# Fitting a minibinder to a bacterial DNA polymerase beta domain

A phenylalanine on one of the target's helices is the most distinctive residue of this site, with leucines beside it and a strand and loops close by. The target is the DNA polymerase beta domain region of a bacterial protein, and the binder is a helical minibinder of 75 residues.

Target sequence: MKREQIVQILRQYKHEVEKEHGISKMGIFGSVARNESTQASDIDVFVEMIKPDLFALAGIKNDLESKFKKSVDVVLYGKYTNNFLKQRIDRDALYV

Starting design: SERDRRIVAMAEFALKQARAQGYEGSDNPKDRRTFRKMERLHRRLLKKPSPKILDILFDAFRDRAEEEAEEEEQQ

The two are predicted to dock like this:
Amino acid sequence: MKREQIVQILRQYKHEVEKEHGISKMGIFGSVARNESTQASDIDVFVEMIKPDLFALAGIKNDLESKFKKSVDVVLYGKYTNNFLKQRIDRDALYV
Amino acid sequence: SERDRRIVAMAEFALKQARAQGYEGSDNPKDRRTFRKMERLHRRLLKKPSPKILDILFDAFRDRAEEEAEEEEQQ
């Protein structure tokens, strides 16, 4: 599955659930965002929520794994996110 | 059982998020205290999986995150 297809599916998904889950930002990072992914690569997704909700975040992971038929690594992104992780996300981020 | 495995997997998911937020080795004692509480609850879930204990573990993370947001607004 190509990066642009992943972005389009993710954009549609965000539109469907963003109000329900209070999503302020969502996107991809890592090898998929750099267009360097392989068939074995996970899809790295970041999510910023107005009020962090780990049940909602776990649901997002499950939904996306079902849609992509691949392992999805979902991480909560926020102001206090570890600087190293934040820099990796910000460097590669493709927002939807 | 299937339910029990899911409870444990969800607790591990929550700890991964707390580590991503930098709670484990944070200079802020509130963050470290939150992480240690979540670790204790995770150990309890490994011995006897319980939806109620899982909820408490998730609430610990959420409560700290809401506290952080309130602290930021007051700057």
């Amino acid at each position: 599955m190509k990066r642009e297809q992943i972005v389009q599916i993710l954009r549609q998904y965000k539109h469907e659930v963003e109000k329900e889950h209070g999503i302020s930002k969502m996107g991809i990072f890592g090898s998929v965002a750099r267009n360097e992914s392989t068939q074995a690569s996970d899809i790295d997704v970041f999510v910023e929520m107005i009020k962090p909700d780990l049940f909602a975040l776990a649901g997002i992971k499950n939904d996306l794994e079902s849609k992509f038929k691949k392992s999805v690594d979902v991480v909560l992104y926020g102001k206090y996110t570890n600087n190293f992780l934040k820099q990796r996300i910000d460097r590669d981020a493709l927002y939807v | 059982s299937e339910r029990d495995r899911r409870i444990v997997a969800m607790a591990e998911f929550a700890l991964k998020q707390a580590r991503a937020q930098g709670y484990e080795g944070s200079d802020n004692p509130k963050d470290r205290r939150t992480f240690r509480k979540m670790e204790r609850l995770h150990r309890r879930l490994l011995k006897k999986p319980s939806p109620k204990i899982l909820d408490i573990l998730f609430d610990a993370f959420r409560d700290r995150a809401e506290e952080e947001a309130e602290e930021e607004e007051q700057q």

At the start, helix 1 of the binder lies across the target's helical residues L54, F55, L57, A58 and K61 and reaches its strand at D73 to L76. Helix 3 also meets target L54 and F55, and extends to the target's loop residues P52, K79 and Y80.

Each step makes one mutation in the best design so far and is compared with that design. All structures and outcomes here are computed predictions, and none has been checked by experiment.

## Step 1: A to M at position 20

Changing A to M at position 20 is predicted to be tolerated, with no clear gain. The alanine, in helix 1, makes a backbone-to-backbone hydrogen bond with target N82. Methionine instead rests against target V75 and L85, and the salt bridge from binder E72 to target K79 disappears. These changes may offset each other, and alanine stays.

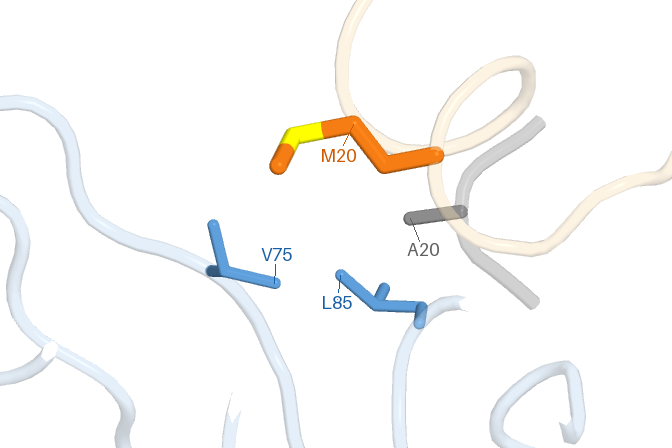
A to M at position 20, with the old side chain in gray, the new one in orange, and target V75 and L85 in blue. Throughout, dashed lines are the polar contacts of just the one model drawn; the text counts only contacts that most of the models share.

## Step 2: E to V at position 72

The predicted effect of E to V at position 72 is neutral. The glutamate, near the end of helix 3, forms a salt bridge with target K79, whereas valine finds no lasting partner. This suggests that the ion pair contributes little, as is common where water competes for charges. The mutation is not kept.

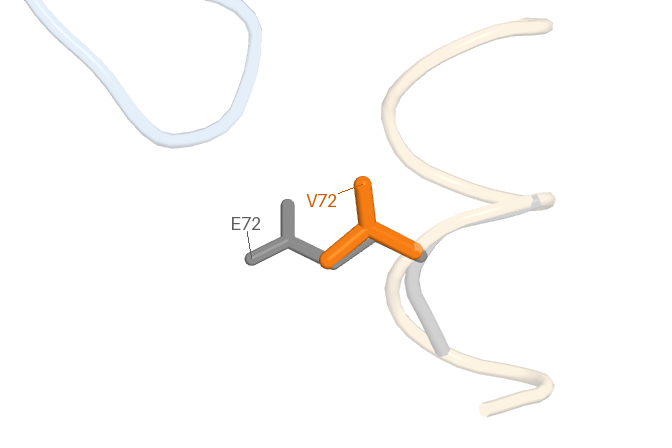
E to V at position 72, with the old binder overlaid on the new pose and no target residue near enough to draw.

## Step 3: A to M at position 14

Mutating A to M at position 14 is expected to reduce affinity sharply. This helix 1 alanine only grazes target L54, and with methionine the binder cannot be placed reliably on the target. A lack of room for the longer side chain is plausible, though no dependable contacts confirm it. Alanine stays.

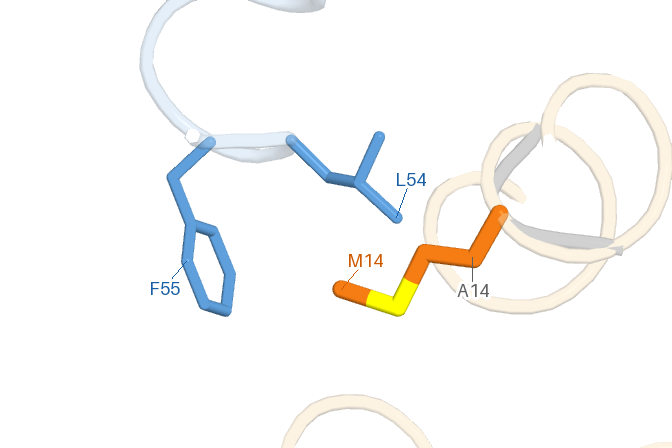
A to M at position 14, shown with target L54 and F55.

## Step 4: Q to N at position 21

Q to N at position 21 brings a predicted loss. From helix 1, glutamine hydrogen-bonds to the backbone of target L76. Asparagine has the same amide on a shorter stem and apparently falls short, only brushing target L76, Y80, T81 and N82. Elsewhere, binder L54 gains contact with target F55, while binder A65 leaves target P52 and binder E72 loses its salt bridge. Glutamine is retained.

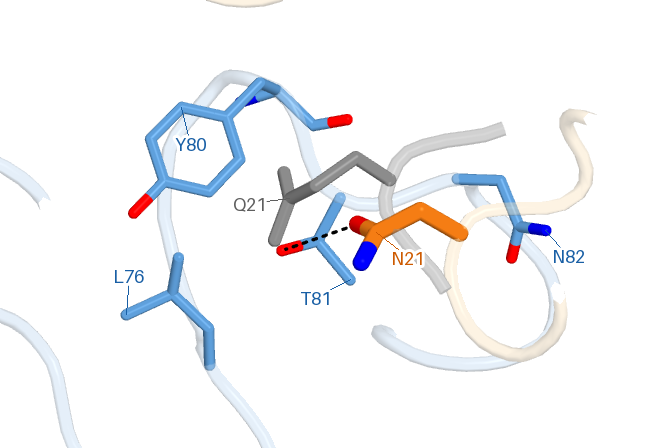
Q to N at position 21, beside target L76, Y80, T81 and N82.

## Step 5: E to D at position 72

Replacing the side chain from E to D at position 72 leaves the expected affinity about the same. Aspartate keeps the negative charge but loses the salt bridge, making only faint contact with target K79 and Y80. As with valine, the pairing looks dispensable. The best design so far is unchanged.

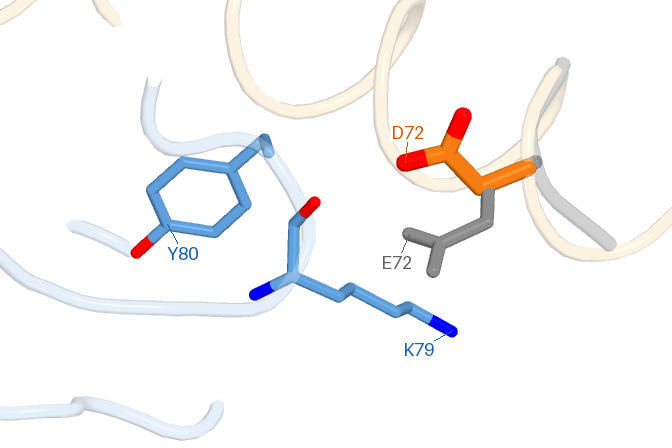
E to D at position 72, near target K79 and Y80, with the old binder overlaid on the new pose.

## Step 6: Q to D at position 21

Q to D at position 21 is predicted to be severely damaging. Glutamine bonds to the backbone of target L76, but the aspartate variant has no trustworthy binding arrangement. Aspartate is shorter, cannot normally donate a side-chain hydrogen bond, and carries a charge that is costly to bury. Any of these could contribute, and the mutation is dropped.

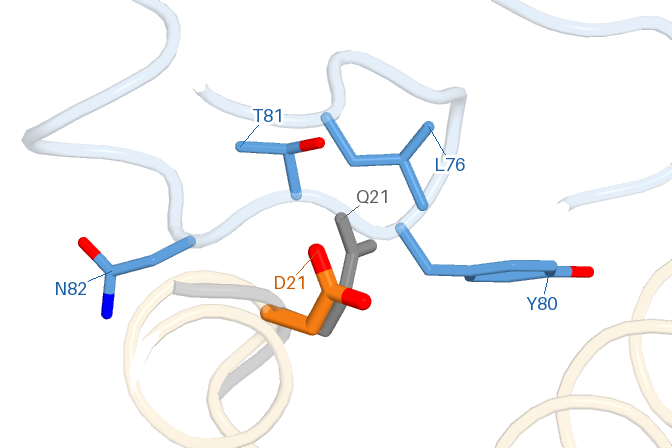
Q to D at position 21, with the variant overlaid on the earlier pose beside target L76, Y80, T81 and N82.

## Step 7: F to E at position 13

With F to E at position 13, the design is expected to be a weaker binder. The helix 1 phenylalanine lies against target L57, A58 and K61; with glutamate, the binder's placement becomes uncertain. A carboxylate probably suits this largely nonpolar patch poorly, despite the nearby lysine. Phenylalanine stays.

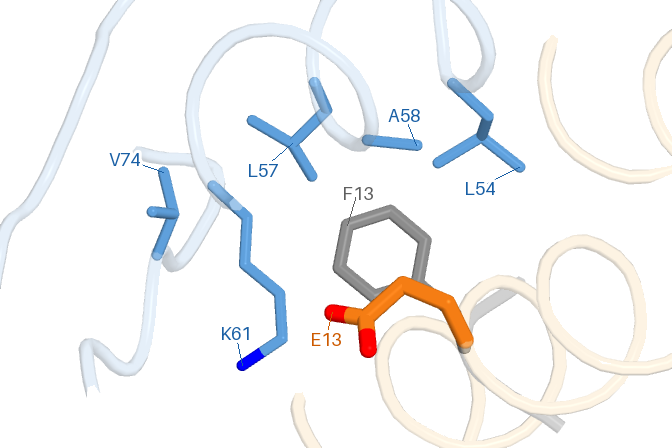
F to E at position 13, with target L54, L57, A58, K61 and V74.

## Step 8: E to A at position 68

E to A at position 68 is expected to enhance affinity. Both residues touch target Y80 from helix 3, but other contacts shift. Binder A65 now reaches that tyrosine too, binder Q21 gains a backbone hydrogen bond to target N82, and binder E73 replaces E72 in the salt bridge with target K79. The small, uncharged residue may let the helix settle better against the loop. This becomes the best design so far.

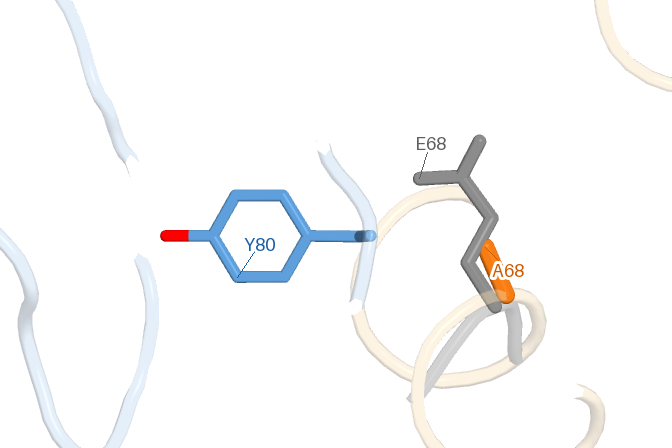
E to A at position 68, next to target Y80, with the old binder overlaid on the new pose.

## Step 9: A to L at position 65

A to L at position 65 gives a predicted gain. Alanine and leucine contact the same target loop residues, P52 and Y80. The larger hydrophobic side chain presumably fills the space between helix 3 and these two rings more completely. Leucine is carried forward.

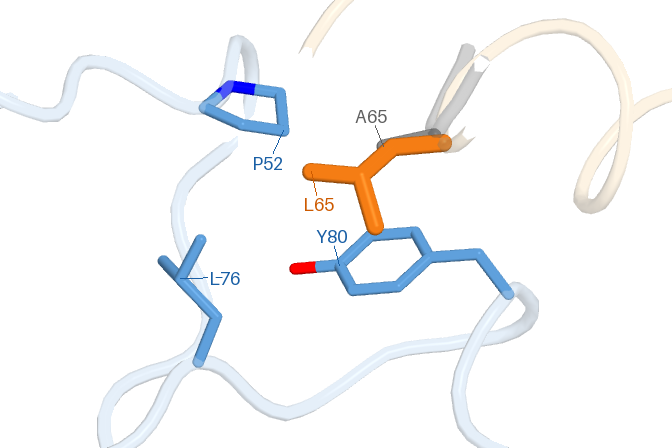
A to L at position 65, among target P52, L76 and Y80.

## Step 10: Q to Y at position 21

For Q to Y at position 21, the predicted effect is negative. Tyrosine preserves the hydrogen bonds with target L76 and N82 and leans on target L76, Y80, T81 and L85, but gives up glutamine's hydrogen bond to T81. Binder Q17 also loses its packing against target L54 and L57, and binder F61 parts from target L76. The ring seems to gain contacts at its neighbors' expense, and glutamine stays.

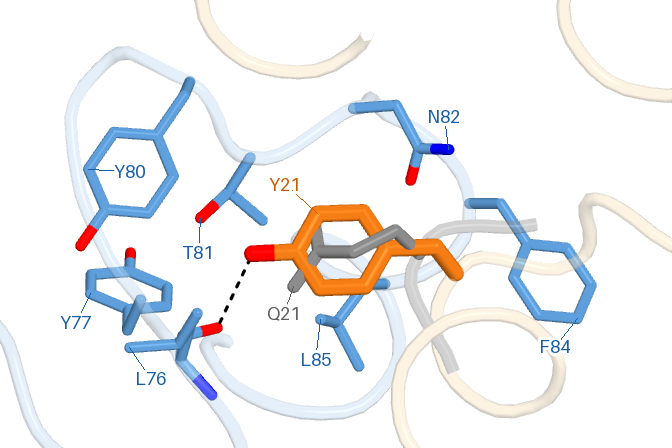
Q to Y at position 21, with target L76, Y77, Y80, T81, N82, F84 and L85.

## Step 11: F to I at position 58

Changing F to I at position 58 is predicted to be advantageous. Either side chain sits against target L54 and F55 from helix 3. With isoleucine, binder M10 also reaches target L54, although binder F61 loses touch with target L76. A more compact side chain may help the two helices share this patch. Isoleucine joins the best design so far.

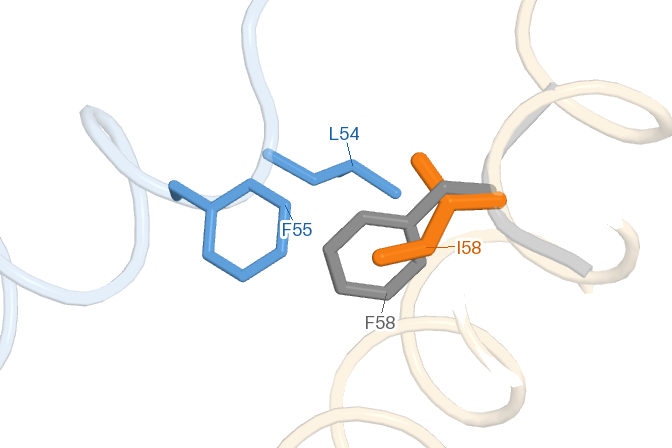
F to I at position 58, facing target L54 and F55.

## Step 12: I to V at position 58

I to V at position 58 is predicted to be tolerated, without a clear change. Valine is one carbon smaller but still meets target L54 and F55. A compact, branched hydrophobic residue of either size therefore appears sufficient. Isoleucine remains in place.

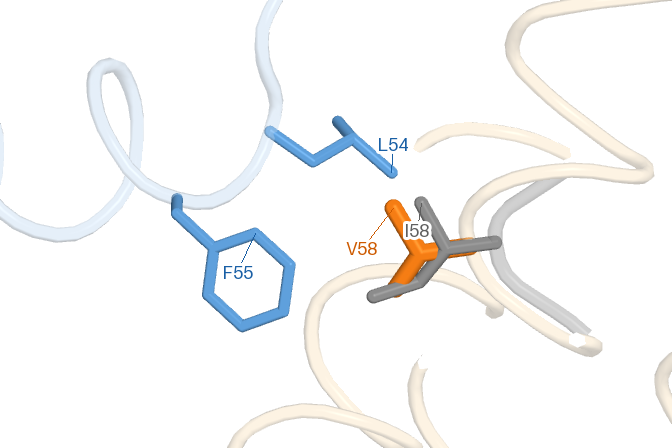
I to V at position 58, beside target L54 and F55.

## Step 13: A to S at position 69

Little change in affinity is expected from A to S at position 69. Both residues only skim target K79 and Y80 from helix 3, so the added hydroxyl seems to have little to do. Binder F61 regains contact with target L76 without evident benefit. Alanine is retained.

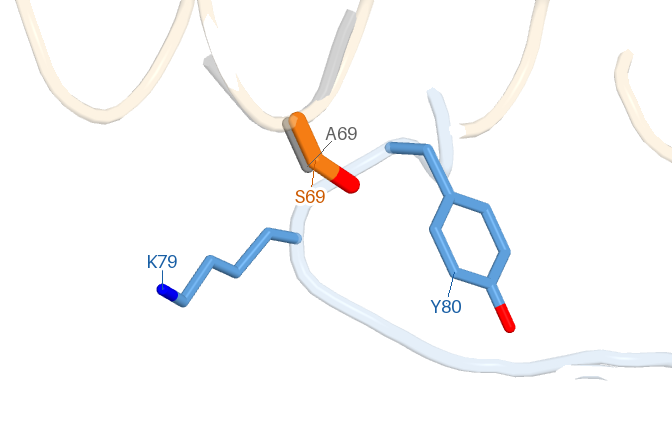
A to S at position 69, near target K79 and Y80.

## Step 14: M to K at position 10

M to K at position 10 causes a large predicted loss. The helix 1 methionine spans target L54, F55 and A58, of which lysine keeps only F55. The binder's own L54 also loses contact with target F55. Both side chains are long and flexible, so the likely problem is lysine's charge on a hydrophobic surface. Methionine stays.

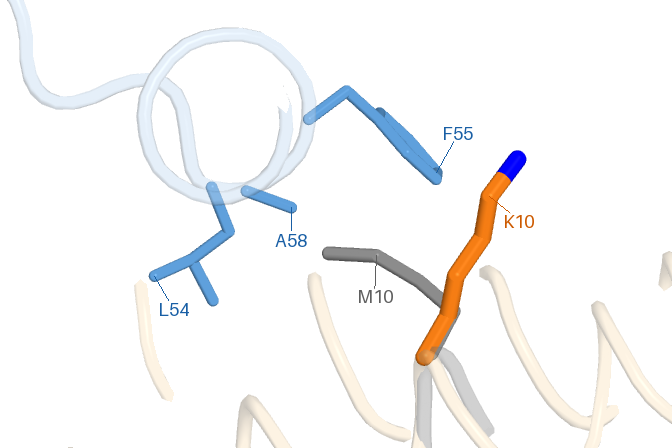
M to K at position 10, with target L54, F55 and A58.

## Step 15: F to Q at position 13

The variant with F to Q at position 13 is expected to be a much weaker binder. Phenylalanine covers target L57, A58, K61 and V74, while glutamine holds no stable contact. Binder Q17 gains packing against target V75 and L76, but binder K16 comes close to the like-charged target K61. Together with step 7, this suggests a need for nonpolar bulk, since even an uncharged polar residue fares badly. Phenylalanine is kept.

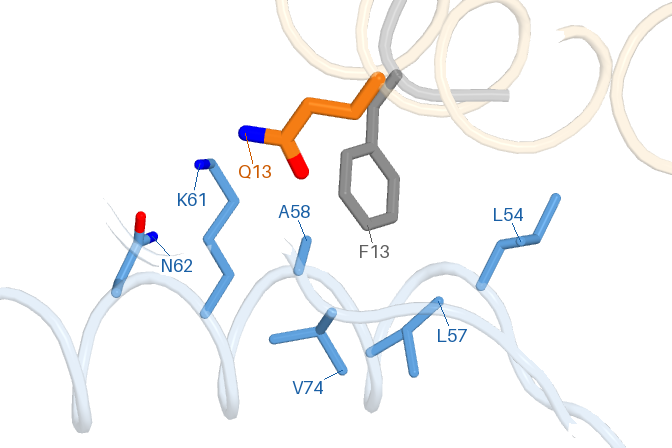
F to Q at position 13, with target L54, L57, A58, K61, N62 and V74.

## Step 16: Q to N at position 21

In the current design, Q to N at position 21 is again expected to reduce affinity. Asparagine keeps the backbone hydrogen bond to target N82, but loses the bonds to target L76 and T81 and the packing against target Y80. Glutamine's reach appears to matter even after the changes in helix 3, and it stays.

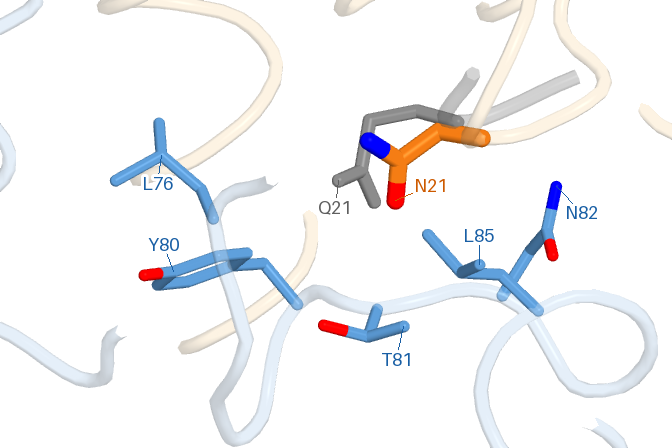
Q to N at position 21, shown with target L76, Y80, T81, N82 and L85.

## Step 17: F to W at position 61

F to W at position 61 is predicted to be damaging. The helix 3 phenylalanine touches target L54, and tryptophan extends to target L57 and L76 as well. Binder F13 and A14 gain contact with target L54, but F13 loses target V74, and binder Q17 loses target L54 and L57. The larger ring may crowd helix 1 out of its preferred fit. The mutation is dropped.

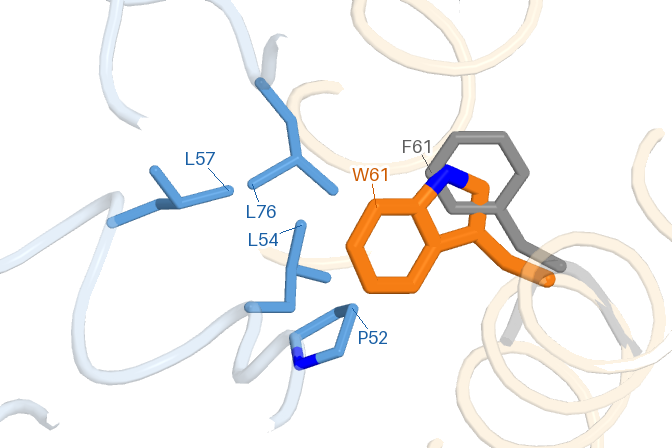
F to W at position 61, among target P52, L54, L57 and L76.

## Step 18: R to L at position 62

The predicted effect of R to L at position 62 is positive. Arginine, in helix 3, hardly engages target P52, whereas leucine nestles against it. Binder F61 recovers its contact with target L76, while binder L54 loses its contact with target F55. A nonpolar side chain is probably a better match for the proline ring. Leucine is carried forward.

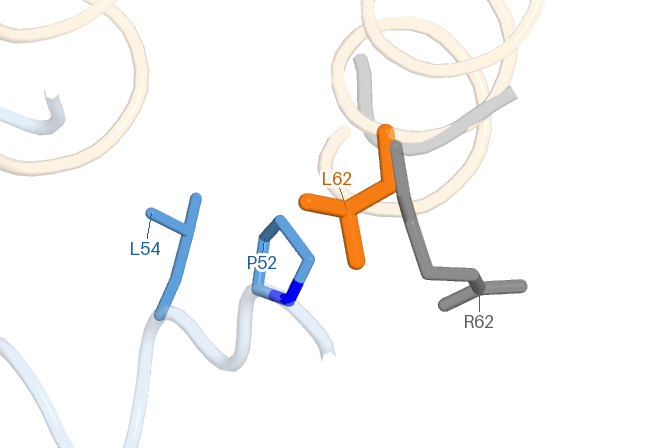
R to L at position 62, next to target P52 and L54.

## Step 19: K to R at position 16

K to R at position 16 leaves the predicted affinity essentially unchanged. The helix 1 lysine forms a salt bridge with target D73, but arginine has no persistent target contact, and binder E73 stops packing against target K79. This salt bridge, too, seems to add little. Lysine stays.

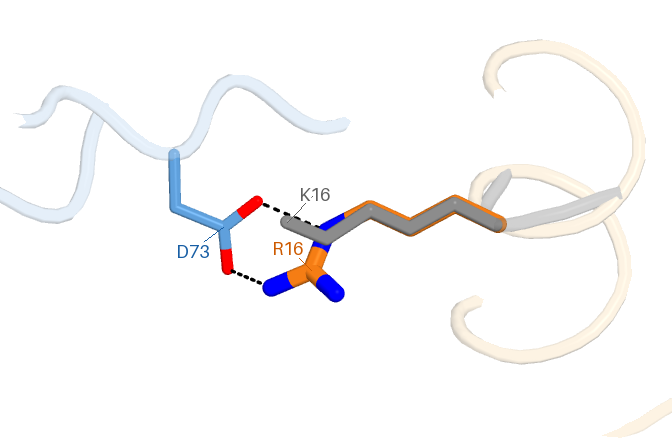
K to R at position 16, shown with target D73.

## The resulting design

The best design overall comes from step 18. It combines four helix 3 mutations: F to I at position 58, R to L at position 62, A to L at position 65 and E to A at position 68. It is expected to be a much stronger binder than the start, and its interface is modelled with confidence.

Final sequence: SERDRRIVAMAEFALKQARAQGYEGSDNPKDRRTFRKMERLHRRLLKKPSPKILDILIDAFLDRLEEAAEEEEQQ

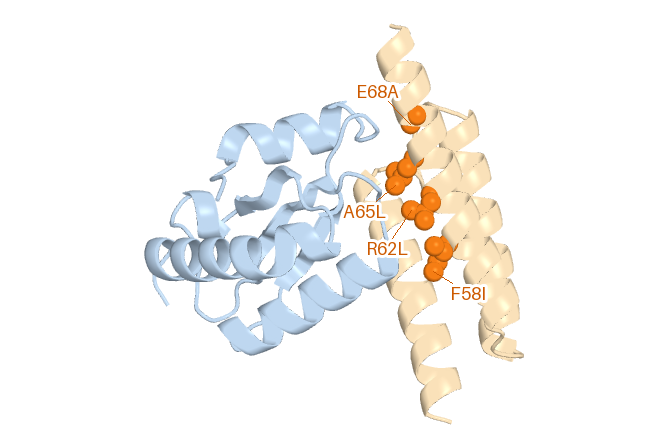
The whole final complex, with the target in pale blue, the binder in pale orange and the side chains that differ from the start as orange spheres.

## What this target wants from a binder

On helix 1, the predictions favor hydrophobic side chains against the target's helix: binder M10 over target L54, F55 and A58, and binder F13 over target L57, A58, K61 and nearby V74. Binder Q17 and Q21 add hydrogen bonds to the backbone of the target's strand. At position 21, glutamine is preferred to the shorter asparagine and aspartate and to the bulkier tyrosine.

On helix 3, they favor nonpolar residues sized to fit. That means isoleucine or valine at position 58 against target L54 and F55, phenylalanine at 61, leucines at 62 and 65 around target P52, and alanine at 68 against target Y80. The salt bridges from binder positions 16 and 72 appear dispensable.

The predictions argue against charged or polar replacements at binder positions 10 and 13, and against extra bulk at 14, 21 and 61, even when the larger side chain touches more of the target.